# Shaping a minibinder against a Helitron helicase-like domain

The target is a Helitron helicase-like domain-containing protein from Bacteroidales, possibly just one domain of it.

Target sequence: MKMNGIEDFMTPQCMDIAQPNHGFFGYLLRCKCLSQEDVSGDFIFIDDGTDCFVRFPSVKSHREKIRTEWNARTGRYHDFFQGMLFYVNEDRIEDFADFMTDSPDEEIRQFLQRFMTEVRAAVQTDIPGIEPLYAVSHIGQLANDGGMQWPHIHILWGIKK

Starting 78-residue binder: SSIFFDFNYFISRDQLLSLLDYLSDKEKSDPEDADKYEEAKKLVEKYIKIYDSNGGTLSYEQAKDFLQQIIYILYGVQ

Predicted starting complex, target first:
Amino acid sequence: MKMNGIEDFMTPQCMDIAQPNHGFFGYLLRCKCLSQEDVSGDFIFIDDGTDCFVRFPSVKSHREKIRTEWNARTGRYHDFFQGMLFYVNEDRIEDFADFMTDSPDEEIRQFLQRFMTEVRAAVQTDIPGIEPLYAVSHIGQLANDGGMQWPHIHILWGIKK
Amino acid sequence: SSIFFDFNYFISRDQLLSLLDYLSDKEKSDPEDADKYEEAKKLVEKYIKIYDSNGGTLSYEQAKDFLQQIIYILYGVQ
């Protein structure tokens, strides 16, 4: 059960130009989840100069702290943001879910870092000056109507002031 | 990366319209740079027409060209 990188995903959808807000960050960080299982297998991007992904904190208050930090970080960027949503290829969904749930964290981080490197190279070739400010992977969750969300990765891009 | 990776920038008509509203707000709040925002609005209006002429879409090359131009007009980045 091995993931390759950008090839495991569909062409990205939804270039969101709108200013991200506190509610949107709450959605990305799953701040309304009531159980640890709801965030199992999810990772968040830490832009501290290392382009590192770390597992979602299981404690909600730690995710709320990240949410506040993300909201504050938007002030470092010009208002024109680009959002990208990478859905996993249909034939890779089960492999992705199993990989993100069962693999050692270091293997997952190496995959996500490779994915980010490939995506950044492609995006920055087309749009000079654009940088990722945050990303999250979602392996899926039960929707309000009882269905499962298709596994995906969110990336928000901006231009630093 | 693979040469077979087909990377597309999807931009909707509603996003282009929202950008017009945003630029009008900036023109009001930052009148010293009004010429810049007016130039950007003209570009957005141009791409709305291209979008409509394409039957409700922008091609990859059109969306890329739009993003490069609008970012350059607004922030001087190229």
């Amino acid at each position: 059960m091995k993931m390759n990188g950008i090839e495991d995903f569909m062409t990205p959808q939804c270039m969101d130009i709108a200013q991200p807000n506190h509610g949107f960050f709450g959605y990305l960080l799953r701040c309304k989840c009531l159980s640890q299982e709801d965030v199992s297998g999810d990772f968040i991007f830490i832009d501290d100069g290392t382009d590192c992904f770390v597992r979602f904190p299981s404690v909600k208050s730690h995710r709320e702290k990240i949410r506040t930090e993300w909201n504050a970080r938007t002030g470092r960027y010009h208002d024109f943001f680009q959002g990208m949503l990478f859905y996993v290829n249909e034939d890779r969904i089960e492999d992705f879910a199993d990989f993100m749930t069962d693999s050692p964290d270091e293997e997952i981080r190496q995959f996500l870092q490779r994915f980010m490197t490939e995506v950044r190279a492609a995006v920055q070739t087309d749009i000079p000056g654009i940088e990722p400010l945050y990303a999250v992977s979602h392996i899926g969750q039960l929707a309000n109507d009882g269905g499962m969300q298709w596994p995906h990765i969110h990336i928000l891009w901006g231009i630093k002031k | 990366s693979s040469i077979f990776f087909d990377f597309n920038y999807f931009i909707s008509r509603d996003q282009l319209l929202s950008l017009l509203d945003y630029l009008s707000d900036k023109e009001k709040s930052d009148p010293e740079d009004a010429d810049k925002y007016e130039e950007a609005k003209k570009l957005v209006e141009k791409y709305i027409k291209i979008y409509d002429s394409n039957g409700g879409t922008l091609s990859y090359e059109q969306a890329k060209d739009f993003l490069q131009q609008i970012i350059y007009i607004l922030y001087g980045v190229q």

The binder meets the target through its N-terminal loop and two helices. In the loop, Phe5, Phe7 and Tyr9 cover a largely hydrophobic target patch of Ile6, Pro12, Met84, Phe86, Val123 and Ile127. Helix 1 runs past target Met15, Asp16, Asp79 and Phe80. Helix 3 gathers Leu67, Ile70, Ile71 and Tyr75 around target Phe80, while binder Tyr9, Tyr60 and Gln68 hydrogen-bond to target Asp126.

Nothing here is measured: every structure, and every score used to judge binding, comes from a prediction model. Each mutant is built on and compared with the template, the best design so far.

## Mutant 1: p.Phe5Met, p.Tyr60Asp, p.Leu67Lys

Predicted binding is weaker, and the model cannot place the binder reliably. Loop residue Phe5 covered target Ile6 and Pro12. In helix 3, Asp60 replaces a hydrogen bond to target Asp126 with a like charge, and Lys67 puts a charge where leucine met target Phe80 and Ile127. Any of these could contribute.

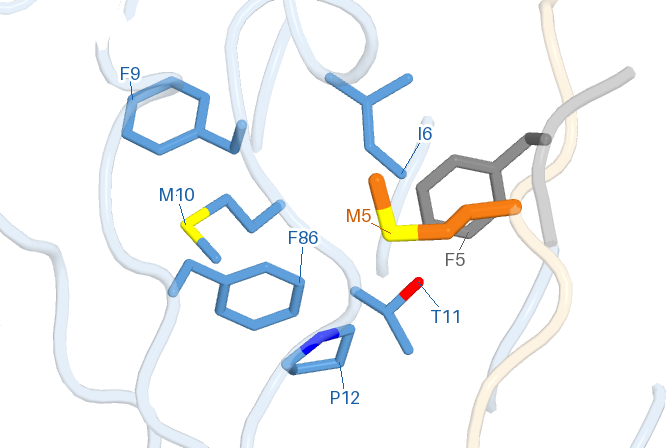
The p.Phe5Met swap, old side chain gray and new orange, with target residues including Ile6, Pro12 and Phe86 in blue. In every panel, a dashed line is a polar contact in that particular model; only those that persist from model to model count as bonds in the text.

## Mutant 2: p.Ile3Pro, p.Lys64Ile, p.Gln68Arg

This mutant is superior by the score and becomes the template. In helix 3, Arg68 keeps glutamine's hydrogen bond to the backbone of target Asp126, adds one to the Thr125 backbone, and rests against Asp126. Its long, donor-rich side chain plausibly suits exposed carbonyls. Ile64 contacts target Asp126 as lysine did, and loop position 3 makes no lasting contact before or after.

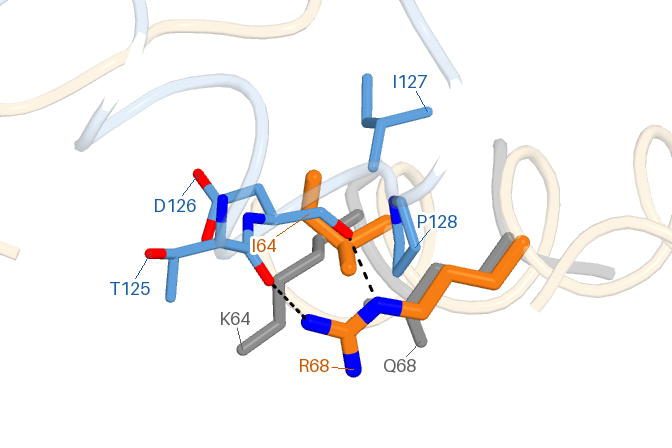
The p.Gln68Arg and p.Lys64Ile swaps beside target Thr125, Asp126, Ile127 and Pro128.

## Mutant 3: p.Phe5Ile, p.Tyr9Phe, p.Arg68Trp

These swaps are expected to hurt badly, leaving no dependable pose. Phe9 lacks the hydroxyl that bonded to target Asp126, and Trp68 gives up arginine's grip on the neighbouring backbone. Ile5 also shrinks the loop's cover over target Ile6, Pro12, Phe86 and Ala122.

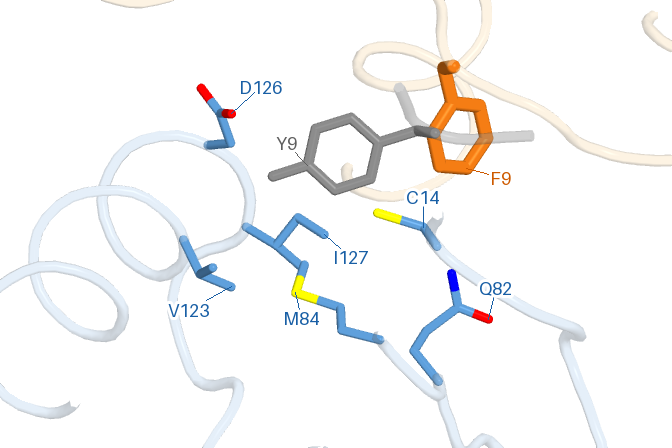
The p.Tyr9Phe swap, laid onto the template's pose, near target Cys14, Met84, Asp126 and Ile127.

## Mutant 4: p.Tyr9Trp, p.Leu19Met, p.Val77Phe

The mutant is less likely to bind, by the model, and its placement is uncertain. Tyr9 fitted among target Cys14, Met84, Asp126 and Ile127, where tryptophan may be too broad. Leu19 in helix 1 leaned on target Phe80, while Val77 in the tail only grazed target Pro128, Gly129 and Ile159.

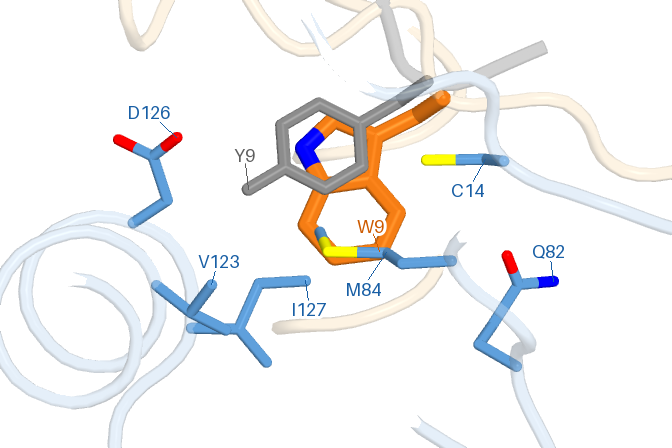
The p.Tyr9Trp swap among target Cys14, Met84, Asp126 and Ile127.

## Mutant 5: p.Phe7His, p.Phe10Trp, p.Arg68Phe

Predicted binding is much weaker, with no trustworthy arrangement. His7 brings polarity to the loop's contact with target Pro12, Ala122 and Val123, and Phe68 has no side-chain donor for the target backbone. Trp10 enlarges a residue that merely brushed target Cys14 and Met15.

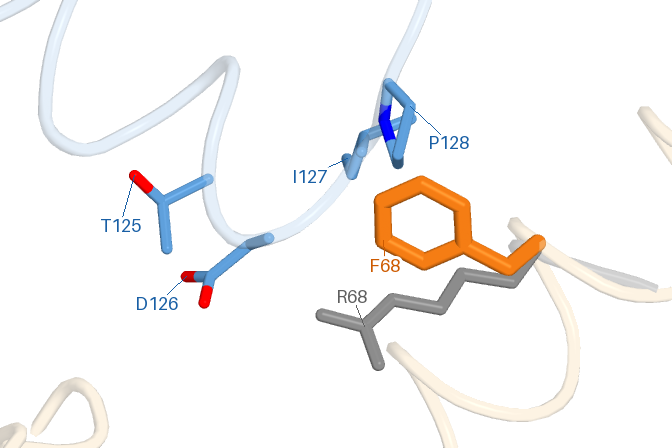
The p.Arg68Phe swap, overlaid on the template's pose, beside target residues Thr125 to Pro128.

## Mutant 6: p.Phe5Met, p.Tyr9Ala, p.Tyr60His

The result is inferior by the score. The binder still docks, but on a thinner interface. Met5 keeps only target Ala122 of phenylalanine's partners, and Ala9 scarcely reaches target Cys14. Both Ala9 and His60 lose tyrosine's hydrogen bond to target Asp126.

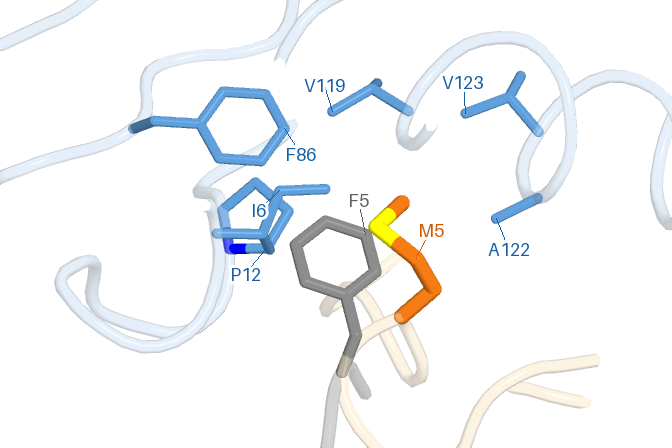
The p.Phe5Met swap near target Ile6, Pro12, Phe86 and Ala122.

## Mutant 7: p.Phe10Leu, p.Ile64Met, p.Arg68Glu

This set is predicted to be very harmful, and no firm pose emerges. Glu68 cannot donate arginine's hydrogen bonds and brings negative charge toward target Asp126. The other swaps are chemically milder, changing Ile64 against that aspartate and the lightly engaged Phe10.

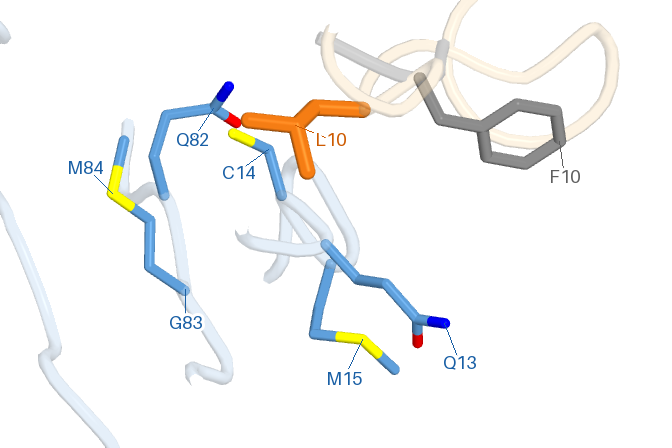
The p.Phe10Leu swap, set on the template's pose, near target Cys14, Met15 and Met84.

## Mutant 8: p.Phe5Leu, p.Ile70Glu, p.Gln78Met

By the model, binding is far less likely and the docking unresolved. Glu70 places a carboxylate where helix 3 met target Phe80, probably a poor match for that ring. Leu5 offers less surface to the target's hydrophobic patch, and terminal Gln78 only skimmed target Pro128.

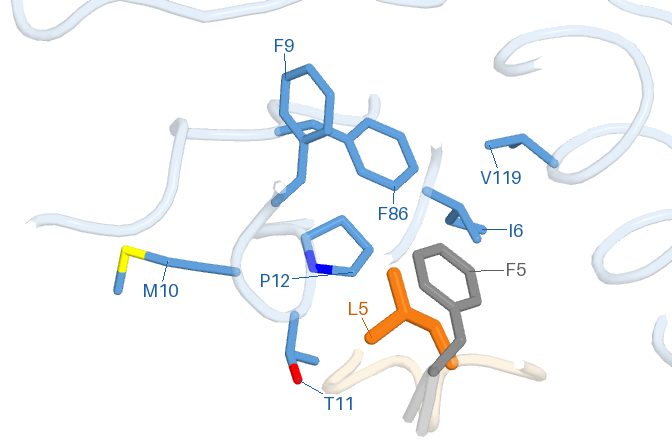
The p.Phe5Leu swap near target Ile6, Pro12 and Phe86.

## Mutant 9: p.Leu19Ala, p.Ile64Phe, p.Ile70Lys

The mutant is far inferior by the score and lacks a reliable pose. Leu19 and Ile70 both lay against target Phe80, so shortening one and charging the other may strip its hydrophobic cover. Phe64 adds bulk beside target Asp126.

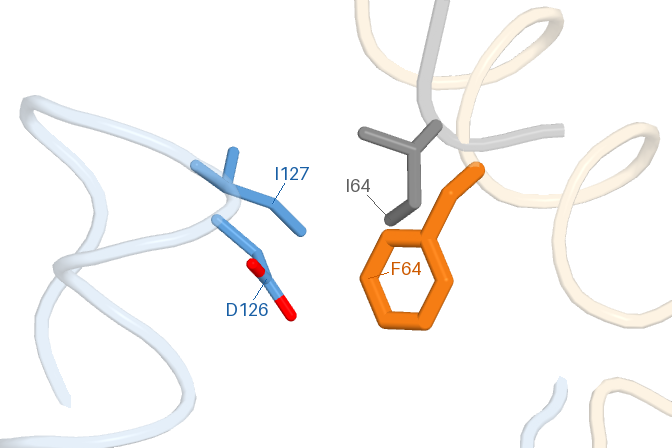
The p.Ile64Phe swap beside target Asp126 and Ile127.

## Mutant 10: p.Phe5Tyr, p.Tyr9Thr, p.Ile64Arg

Predicted binding weakens sharply, and the binder's position becomes doubtful. Tyr5 adds a hydroxyl at a nonpolar contact, and Thr9 is probably too short to span target Met84 and Asp126. Arg64 could in principle pair with that aspartate, but it does not rescue this combination.

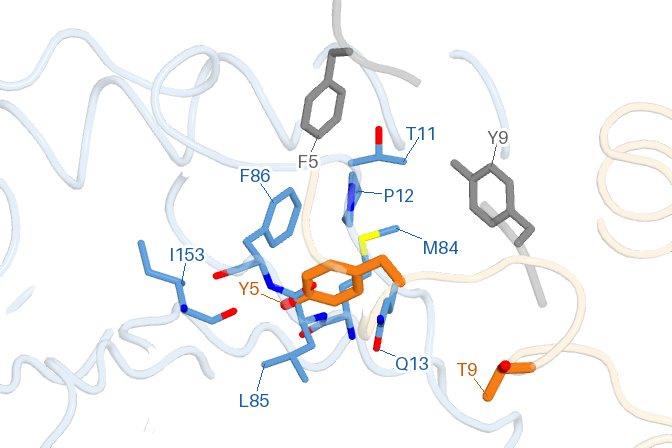
The p.Tyr9Thr and p.Phe5Tyr swaps, laid onto the template's pose, with target Pro12, Met84 and Phe86.

## Mutant 11: p.Phe5Arg, p.Tyr22Phe, p.Tyr75Met

These swaps are expected to hurt, and the binder shifts on the target. Charged Arg5 no longer holds the hydrophobic patch. Phe22 in helix 1 still touches target Asp79 but loses its hydrogen bond, while Met75 in helix 3 keeps target Ile159 and lets go of His78 and Phe80.

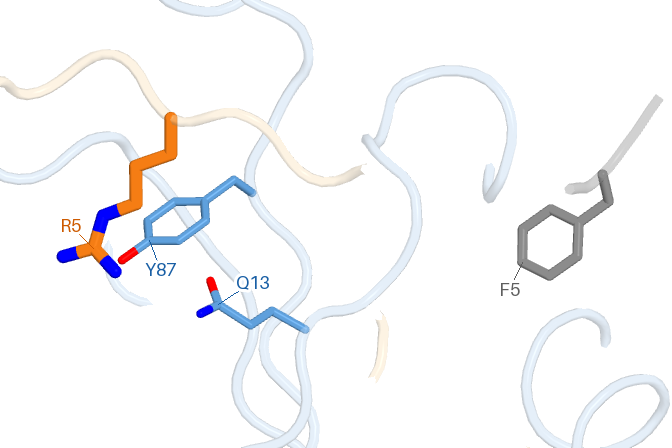
The p.Phe5Arg swap, with the old binder laid onto the new pose, near target Gln13 and Tyr87.

## Mutant 12: p.Leu67Val, p.Ile70Met, p.Ile71Lys

The model finds this mutant much less likely to bind and cannot settle on a pose. All three helix 3 residues contacted target Phe80, with Leu67 also reaching target Ile127 and Ile71 reaching target Ile159. Shortening, reshaping and charging this cluster together probably spoils its fit.

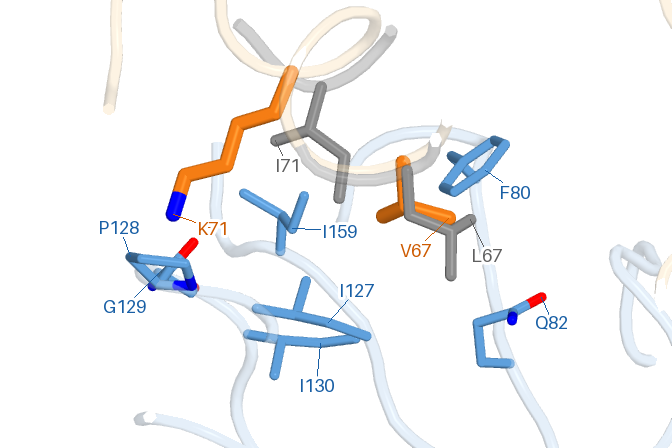
The p.Leu67Val and p.Ile71Lys swaps, overlaid on the template's pose, around target Phe80, Ile127 and Ile159.

## Mutant 13: p.Phe5Ile, p.Phe10Leu, p.Gln15Val

Predicted binding is weaker. Ile5 keeps target Pro12 and Phe86, trading Ile6 and Ala122 for Val123. Leu10 settles onto target Cys14 and Met84, and Val15 in helix 1 onto target Asp16. However, binder Phe7 moves from target Pro12 toward Asp126 and Ile127, and binder Arg68 loses its bond to target Thr125. The new contacts apparently do not repay those lost.

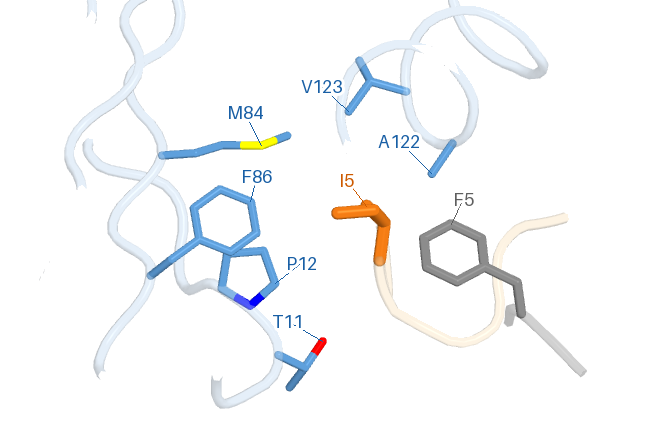
The p.Phe5Ile swap, with the old binder set on the new pose, near target Pro12, Phe86 and Val123.

## Mutant 14: p.Phe5Asn, p.Ile11Tyr, p.Arg68Phe

This combination is predicted to be severely harmful, with no credible docking. Small, polar Asn5 is ill suited to the target's hydrophobic patch, and Phe68 again removes hydrogen bonds to the target backbone. Tyr11 enlarges a loop residue that rested on target Ile17.

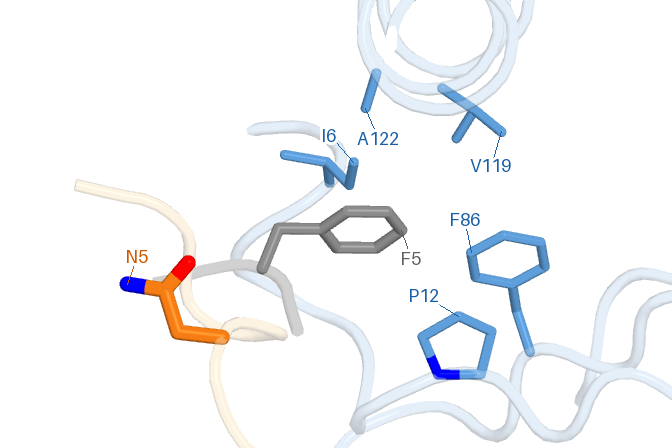
The p.Phe5Asn swap, laid onto the template's pose, near target Ile6, Pro12, Phe86 and Ala122.

## Mutant 15: p.Phe7Trp, p.Tyr9Phe, p.Ile71Arg

By the score this mutant is greatly inferior, and its pose is unreliable. Trp7 may crowd target Pro12 and Val123, Phe9 cannot hydrogen-bond to target Asp126, and Arg71 brings charge between target Phe80 and Ile159.

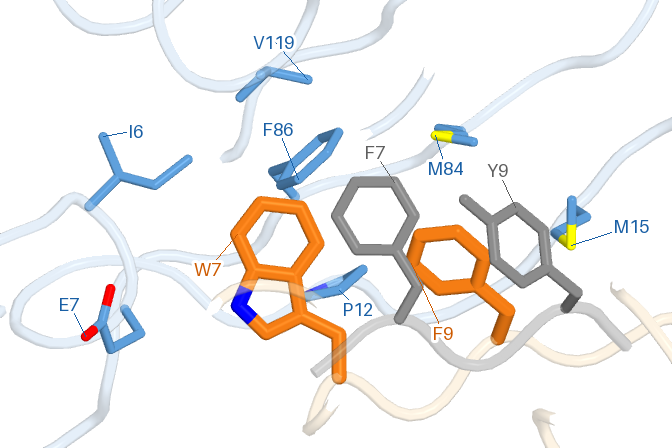
The p.Phe7Trp and p.Tyr9Phe swaps with target Pro12, Met84 and Phe86.

## Mutant 16: p.Phe7Ile, p.Tyr22Lys, p.Tyr60Arg

Predicted binding is much stronger, and this mutant becomes the template. Arg60 turns a hydrogen bond to target Asp126 into a salt bridge. Lys22 exchanges tyrosine's contact with target Asp79 for a hydrogen bond to the backbone of target Ile17. Ile7 sits more lightly than phenylalanine, brushing target Pro12, Met84, Ala122, Val123 and Asp126. Charge pairing is an attractive explanation, but no swap is tested alone.

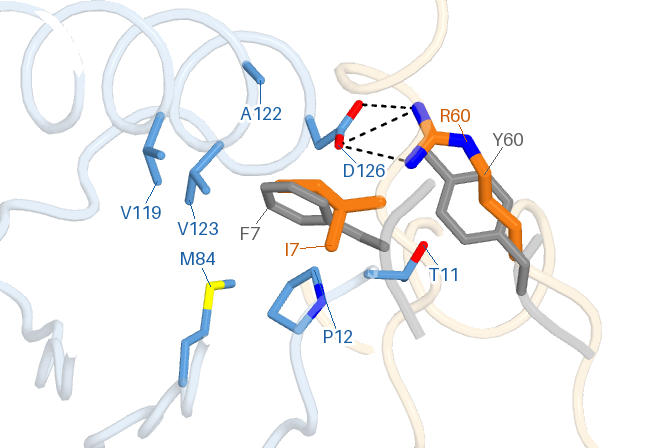
The p.Phe7Ile and p.Tyr60Arg swaps near target Pro12, Val123 and Asp126.

## Mutant 17: p.Asp6Asn, p.Phe10Asn, p.Lys42Ala

These swaps are expected to help, and all enter the template. In the loop, Asn6 just reaches target Thr11, and Asn10 grazes target Cys14 as phenylalanine did. Position 42, in helix 2, stays off the interface. Binder Phe5 gains contact with target Pro12, and Arg68 with target Pro128. The swapped residues' own contacts explain little, so the benefit may be indirect.

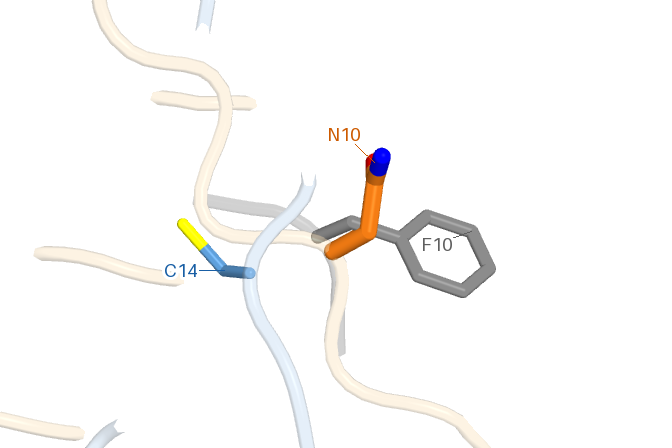
The p.Phe10Asn swap beside target Cys14.

## Mutant 18: p.Lys22Arg, p.Lys26Phe, p.Arg68Glu

The mutant is less likely to bind, by the model. In the current template, Lys22 forms a salt bridge with target Asp79; Arg22 keeps only the backbone hydrogen bond. Phe26, further along helix 1, leans on that aspartate without complementing its charge. Glu68 still meets target Pro128 but loses the backbone bonds to Thr125 and Asp126. Despite new contacts elsewhere, binder Ile71 also leaves target Phe80, and Tyr75 leaves target His78.

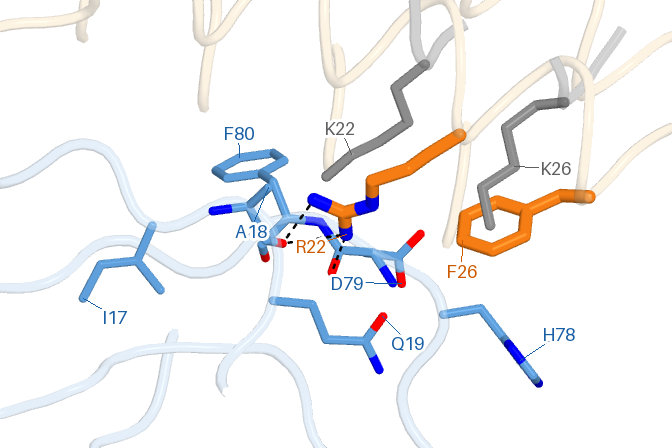
The p.Lys22Arg and p.Lys26Phe swaps near target His78, Asp79 and Phe80.

## Mutant 19: p.Ile7Tyr, p.Asn8Tyr, p.Val77Arg

Predicted binding is far weaker. Tyr7 keeps target Pro12 but loses Val123, and its loop neighbour Tyr8 only grazes Pro12, where asparagine also brushed Thr11 and Cys14. Arg77 gives up valine's contact with target Gly129, and binder Arg68 slips off target Pro128. The larger side chains may keep both ends of the binder from seating closely.

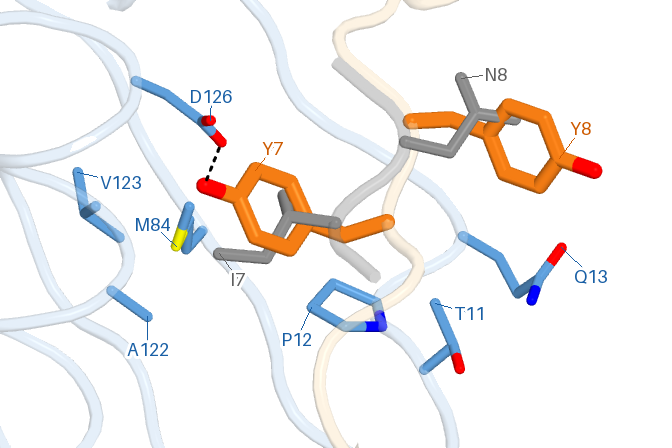
The p.Ile7Tyr and p.Asn8Tyr swaps near target Thr11, Pro12 and Val123.

## The resulting design

Mutant 17 is the best overall, far superior to the start by the score and with a confidently predicted interface. It combines the swaps of mutants 2, 16 and 17.

Final sequence: SSPFFNINYNISRDQLLSLLDKLSDKEKSDPEDADKYEEAKALVEKYIKIYDSNGGTLSREQAIDFLRQIIYILYGVQ

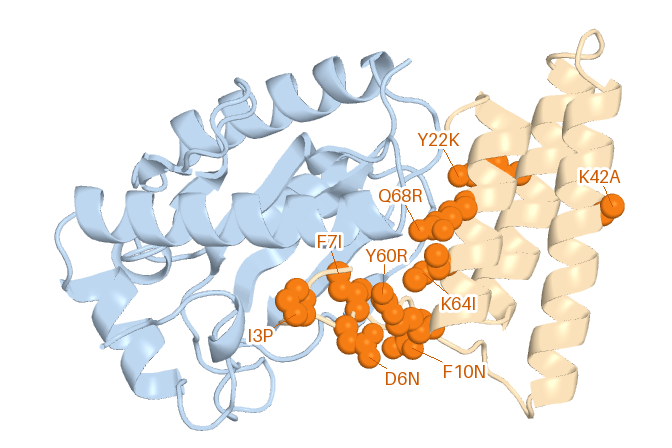
The final complex, target pale blue and binder pale orange, with side chains that differ from the start as orange spheres.

## What this target wants

Because the swaps come in groups, each preference is an inference. In the binder's loop, the predictions favor Phe5 over target Ile6, Pro12, Phe86 and Ala122, and a compact hydrophobe such as Ile7 against target Pro12 and Val123. They also favor Tyr9, which combines packing with a hydrogen bond to target Asp126. Every mutant replacing Phe5 or Tyr9 is predicted to bind more weakly.

At the target's acidic sites, the predictions favor positive hydrogen-bond donors: binder Arg60 pairing with Asp126, Arg68 holding the Thr125 and Asp126 backbone, and Lys22 pairing with Asp79. Binder Ile64 lies alongside Asp126. Around target Phe80, the favored surface is hydrophobic, formed by binder Leu67, Ile70, Ile71 and Tyr75.

The predictions disfavor charges in that helix 3 cluster, acids at binder positions 60 and 68, aromatics in place of Arg68, and histidine, tyrosine or tryptophan at position 7.